The nanobody covered a compact patch on a putative pterin-4-alpha-carbinolamine dehydratase from a Gammaproteobacteria bacterium: one face of a helix and the loop following it.

Target: MMSNFAKKQCEAKTSLLTDDEINSHLKEISSEWQLAEDSKSISRSFKFKNYYETMSFVNVVAMVAHQQDHHPEIIINYNTCRVEFSTHSVGGLSLNDFICAARVDGTLNI

Starting nanobody: EVQLVESGGGLVQAGGSLRLSCAASGSIGIRVRQRWYRQAPGKQRELVASIRRDGSTDYVDSVKGRFTISRDNAENTLYLQMNSLKPEDTAVYYCWDLIQGDLYEDYWGQGTQVTVSS

Numbering ran sequentially along each chain, not by an antibody scheme. The target's helix presented Asp19, Asp20, Asn23, Leu26 and Lys27, and its loop included Ser31, Trp33, Gln34, Glu37 and Ser39. All structures and changes in binding described here were computed, not measured. Each mutant was compared with the template, the best design up to that point.

## Mutant 1

Ile30Leu/Asp58Tyr was predicted to be deleterious. In the binder's CDR1, Ile30 had grazed target Gln34, while CDR2 Asp58 lay near the like-charged target Asp19. Neither replacement made a lasting contact. Removing a repulsion would ordinarily help, so the contacts left this loss largely unexplained.

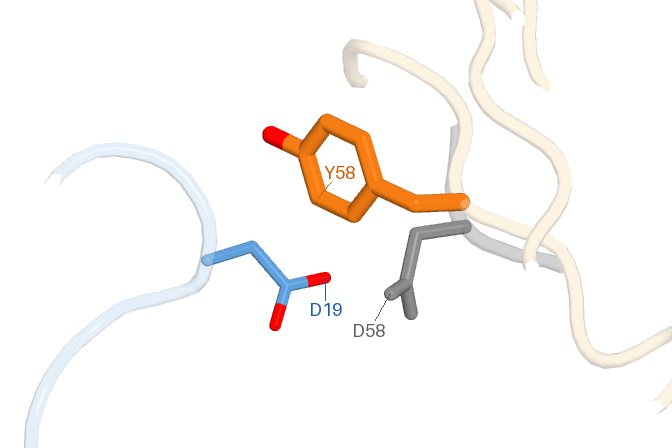
Asp58Tyr near target Asp19, with the old side chain gray, the new one orange and target residues blue. Throughout, dashed lines are the polar contacts of just the one model drawn; the discussion ignores those that don't recur across predictions.

## Mutant 2

With Arg52Asn/Gln100Leu, the modelled interface deteriorated sharply, and no reliable binding mode emerged. The binder's CDR2 Arg52 had formed a salt bridge with target Asp19, and CDR3 Gln100 had hydrogen-bonded to the backbone of target Ser31 and Trp33. Asparagine lacks the charge and leucine the polar groups, so either could have been responsible.

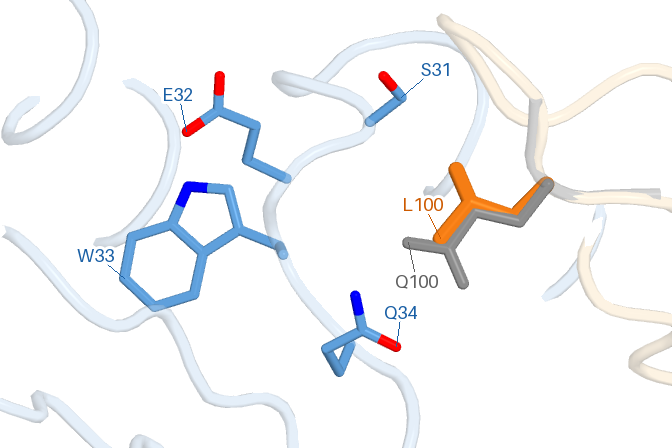
Gln100Leu, overlaid on the template's pose, beside target Ser31, Trp33 and Gln34.

## Mutant 3

Gly101Glu/Tyr104Arg made predicted binding much weaker and left the placement uncertain. In CDR3, the backbone of Gly101 had hydrogen-bonded to target Ser31. Binder Tyr104 had rested against target Leu26, Lys27 and Ser31 and bonded to the Trp33 backbone. Trading its ring for a positive charge near Lys27 may have hurt, as may losing glycine's flexibility.

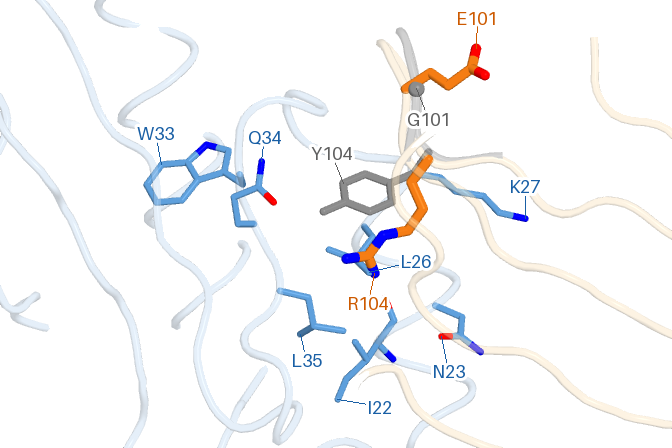
Tyr104Arg and Gly101Glu, overlaid on the template's pose, with target Leu26, Lys27 and Trp33.

## Mutant 4

Gln100Asn lowered predicted affinity greatly, yielding no dependable model of the complex. Asparagine keeps the amide but is one methylene shorter. The binder's side chain probably needed its full length to reach the backbone of target Ser31 and Trp33.

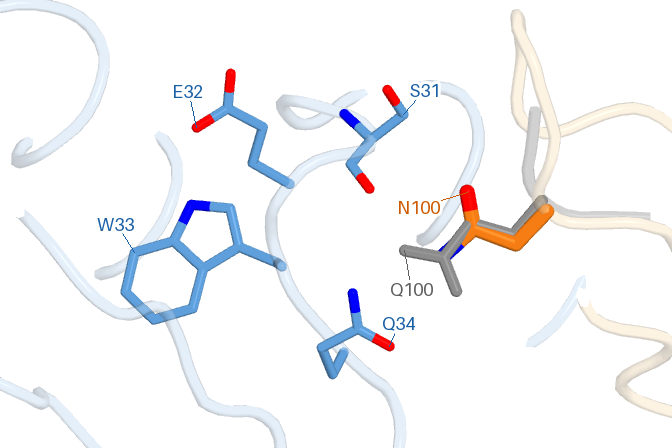
Gln100Asn, overlaid on the template's pose, near target Ser31 and Trp33.

## Mutant 5

Arg53Leu was predicted to be beneficial and became the template. This CDR2 residue gave up its salt bridge with target Glu37 but still packed against it. Elsewhere, binder Leu98 gained packing on target Lys27, while binder Arg33 lost packing on Asp19 but kept that salt bridge. Exposed ion pairs often contribute little, and nonpolar contact may have mattered more here.

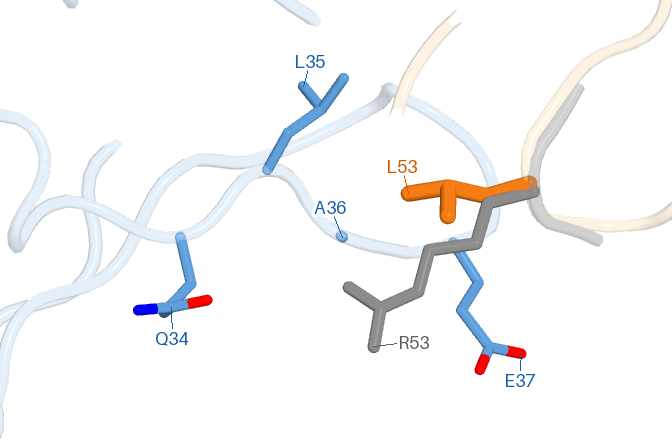
Arg53Leu beside target Leu35, Ala36 and Glu37.

## Mutant 6

Leu53Phe/Asp106Leu was far inferior by the score, and its position on the target was unresolved. Binder Leu53 had lain against target Glu37, and CDR3 Asp106 had paired with target Lys27. The larger ring might have crowded the loop, or the missing charge might have explained everything.

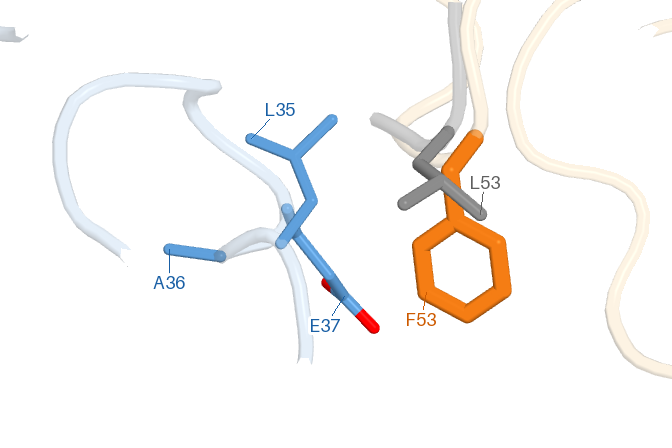
Leu53Phe, overlaid on the template's pose, near target Leu35, Ala36 and Glu37.

## Mutant 7

Gln100Asn, now on the Leu53 template, was predicted to be strongly deleterious, again without a credible binding mode. Here binder Gln100 had bonded to target Gln34 as well as the Ser31 and Trp33 backbone. The same result in both backgrounds supported a requirement for reach.

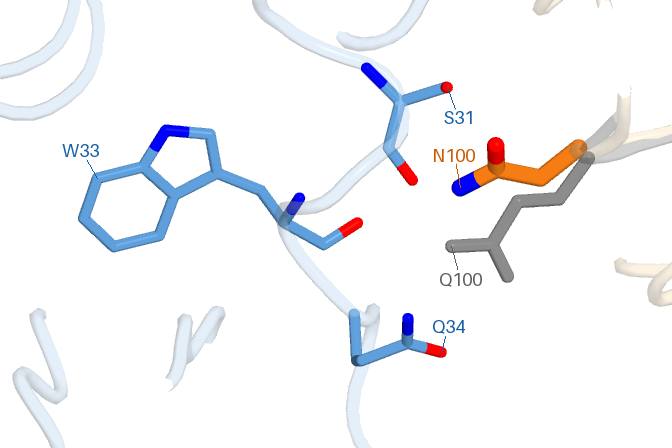
Gln100Asn, overlaid on the template's pose, with target Ser31, Trp33 and Gln34.

## Mutant 8

For Gln100Asn/Asp106Trp, predicted affinity decreased steeply and the complex could not be modelled with confidence. Tryptophan could not reproduce the binder's salt bridge to target Lys27. However, shortening binder Gln100 was already damaging alone, so this mutant said little about position 106.

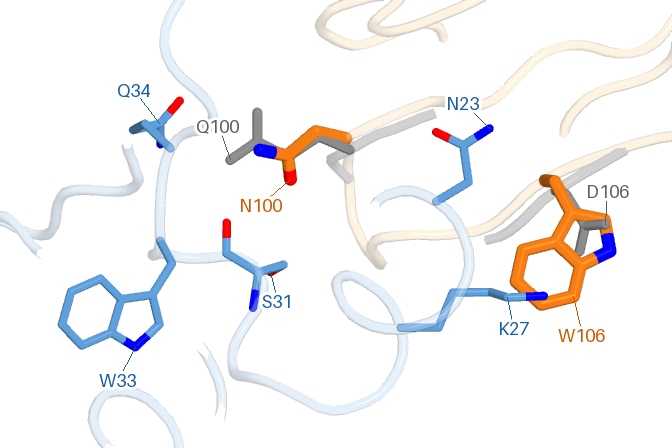
Asp106Trp and Gln100Asn, overlaid on the template's pose, with target Lys27, Ser31, Trp33 and Gln34.

## Mutant 9

Asp54Asn/Leu103Arg was predicted to be neutral and was not retained. In CDR2, Asn54 kept the aspartate's packing on target Glu37 and added a hydrogen bond to its backbone. In CDR3, Arg103 only brushed target Ser31, as leucine had. An extra hydrogen bond thus brought no evident net gain.

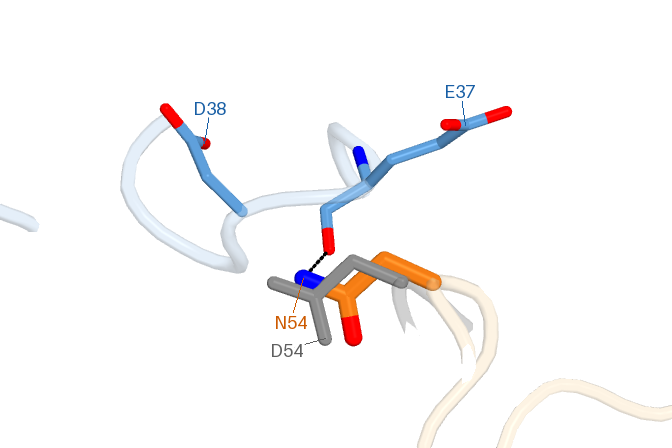
Asp54Asn beside target Glu37 and Asp38.

## Mutant 10

Asp54His/Leu98Asp made the modelled interface deteriorate severely, with no convincing placement. Binder Asp54 had packed against target Glu37, and CDR3 Leu98 against target Asn23 and Lys27. Burying a carboxylate against the helix could have been costly, although the bulkier histidine could not be excluded.

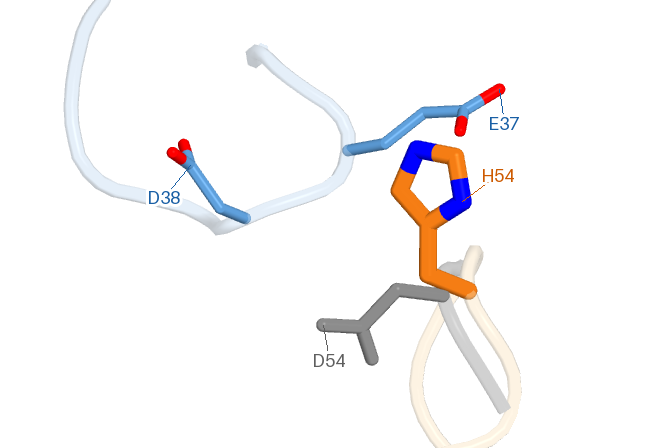
Asp54His, overlaid on the template's pose, near target Glu37 and Asp38.

## Mutant 11

Predicted binding was far weaker with Arg33Ser/Arg52Gly, whose orientation remained uncertain. Both binder arginines had formed salt bridges with target Asp19. Arg33, in CDR1, had also hydrogen-bonded to target Asn23 and Ser39 and packed on Asn23. The small replacements presumably left Asp19 without a countercharge.

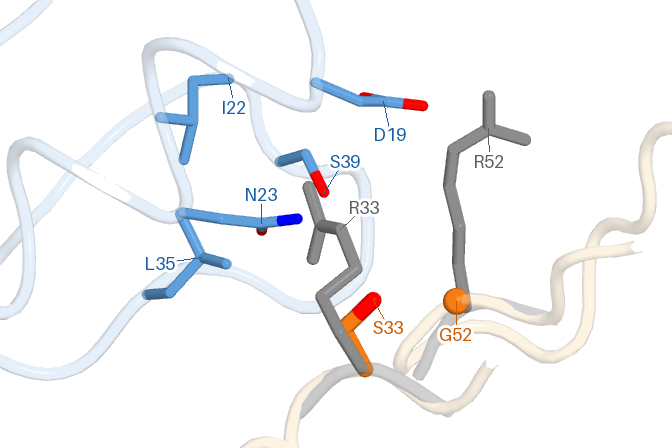
Arg33Ser and Arg52Gly, overlaid on the template's pose, with target Asp19, Asn23 and Ser39.

## Mutant 12

Asp102Ala/Leu103Arg increased predicted affinity, and both substitutions entered the template. Binder residue 102 kept its backbone hydrogen bond to target Ser31, which residue 103 still only skimmed, so the contacts did not explain the gain. A less negative CDR3 might have suited this acidic surface, but neither substitution was tested alone.

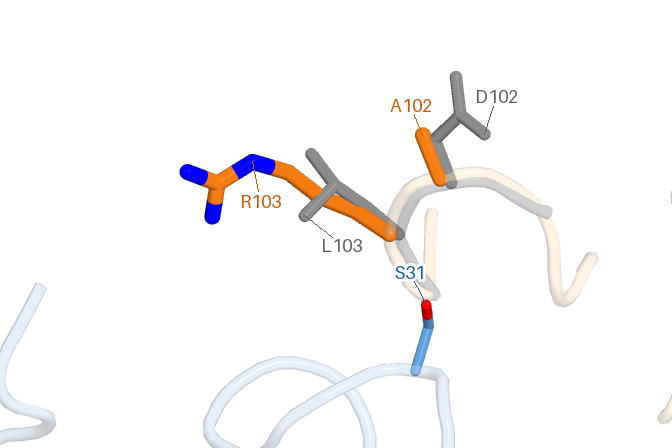
Asp102Ala and Leu103Arg beside target Ser31.

## Mutant 13

Ile30Thr/Asp106Leu was predicted to be highly deleterious and gave no trustworthy complex. Binder Ile30 had made only glancing contact with target Gln34, whereas binder Asp106 had paired with target Lys27. Losing that salt bridge was the likelier cause.

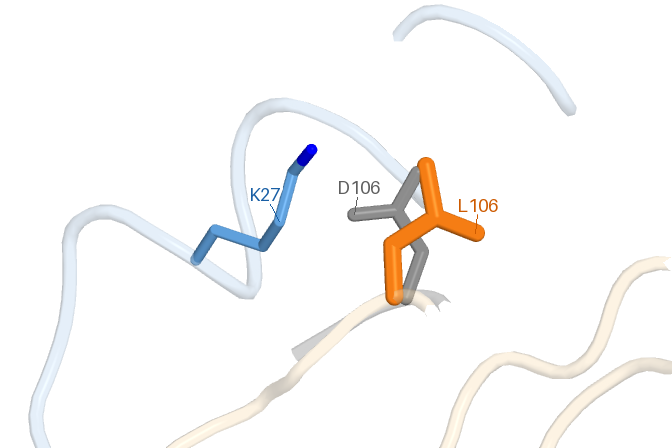
Asp106Leu, overlaid on the template's pose, near target Lys27.

## Mutant 14

Ile30Thr/Leu98Ile left predicted binding essentially unchanged, and the template stood. Binder Thr30 made no persistent contact, while binder Ile98 packed on target Asn23 and Leu26 instead of Asn23 and Lys27. Either aliphatic isomer apparently suited the helix. Tolerance of Thr30 here also cast further suspicion on Asp106Leu in the preceding mutant.

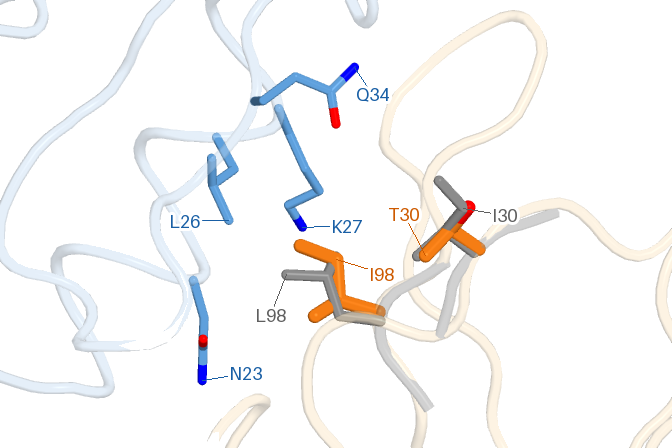
Leu98Ile and Ile30Thr with target Asn23, Leu26, Lys27 and Gln34.

## Mutant 15

Leu53Ser caused a large decrease in predicted affinity. The serine scarcely reached target Glu37. Binder Leu98 lost its packing on target Lys27, and binder Arg33 regained packing on Asp19. Since arginine and leucine had both packed on Glu37 and fared better, position 53 seemed to need enough hydrocarbon to cover it.

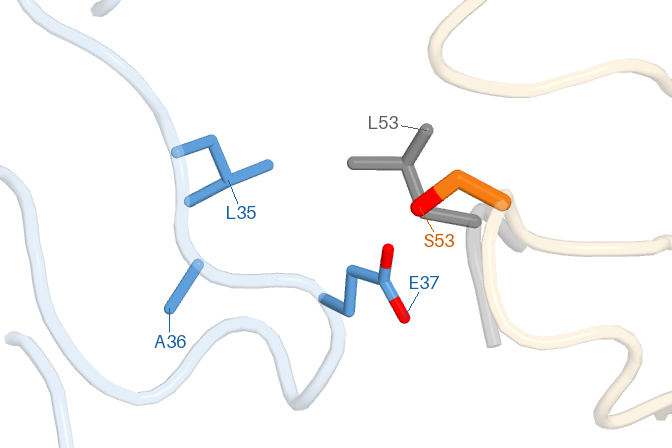
Leu53Ser beside target Leu35, Ala36 and Glu37.

## Mutant 16

With Arg33Gly, predicted binding was weaker. Glycine kept none of the arginine's contacts with target Asp19, Asn23 and Ser39. Binder Arg52 gained packing on Asp19 and binder Leu53 on target Leu35, which perhaps cushioned the loss.

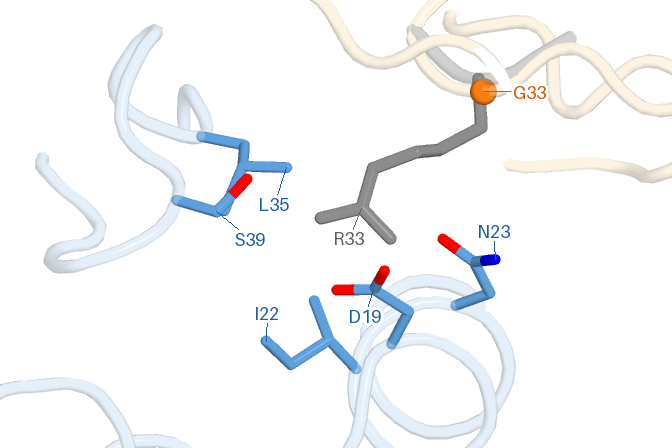
Arg33Gly with target Asp19, Asn23, Leu35 and Ser39.

## Mutant 17

The modelled interface deteriorated drastically with Arg33Tyr/Gln100Asn, and no clear binding mode remained. Tyrosine could not supply the binder's positive charge at target Asp19. Yet Gln100Asn alone had sufficed to unsettle the complex, probably by falling short of the target's loop, so the tyrosine's effect was unknown.

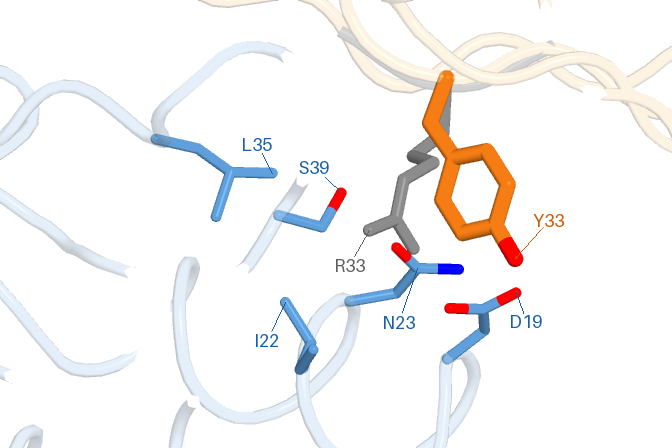
Arg33Tyr, overlaid on the template's pose, near target Asp19, Asn23 and Ser39.

## Mutant 18

Arg33Leu/Arg103Leu was markedly inferior by the score. Binder Leu33 made only marginal contact with target Asp19 and Asn23, and binder Leu103 stayed at the fringe of target Ser31. Binder Leu98 also lost its packing on target Lys27, and Gln100 its bond to target Gln34. Losing the polar network of Arg33 probably contributed, though its share could not be separated.

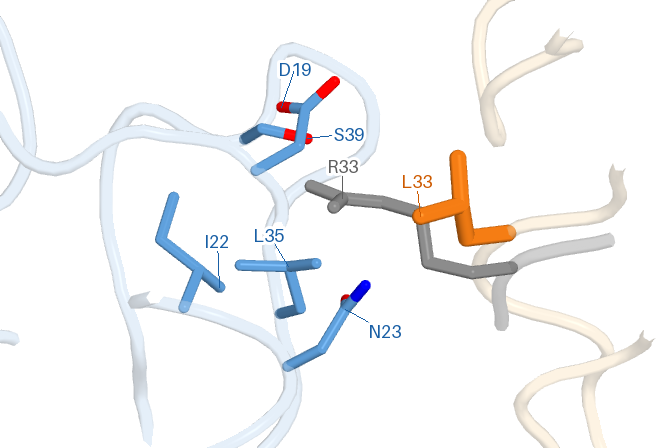
Arg33Leu with target Asp19, Asn23 and Ser39.

## The final design

The best design was mutant 12, carrying Arg53Leu/Asp102Ala/Leu103Arg. Its predicted binding was much stronger than that of the starting nanobody, and its interface was modelled with moderate confidence.

Final nanobody: EVQLVESGGGLVQAGGSLRLSCAASGSIGIRVRQRWYRQAPGKQRELVASIRLDGSTDYVDSVKGRFTISRDNAENTLYLQMNSLKPEDTAVYYCWDLIQGARYEDYWGQGTQVTVSS

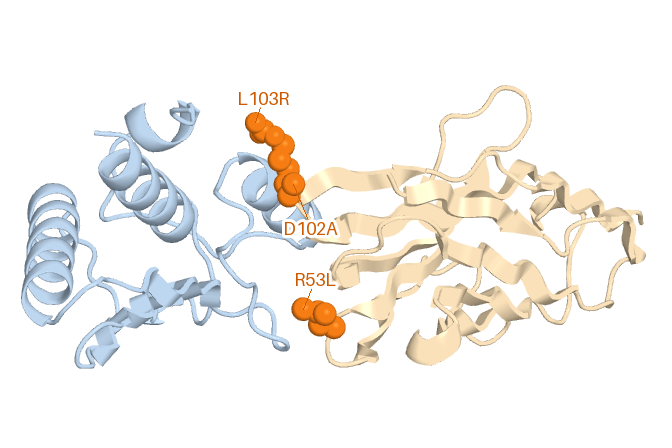
The whole final complex, with the target pale blue, the binder pale orange and side chains that differ from the start as orange spheres.

Along the target's helix, the predictions favored complementary charges around a hydrophobic center. Binder Arg33 and Arg52 met target Asp19, Arg35 met Asp20, and Asp106 met Lys27, though only Arg33 was tested alone. Between them, binder Trp96, which was never varied, and an aliphatic residue at 98 covered target Asn23.

At the target's loop, they favored a full-length glutamine at binder position 100 to bond to the exposed backbone, and leucine at 53 to pack on target Glu37. Binder Tyr104 spanned helix and loop, while the backbone at 101 and 102 held target Ser31. Ala102 and Arg103 were favored as a pair.

The clearest things to avoid, by these predictions, were shortening binder Gln100, shrinking residue 53 to serine and removing Arg33. Combined substitutions also argued, less directly, against losing Arg52, Tyr104 or Asp106, or placing a charge at 98.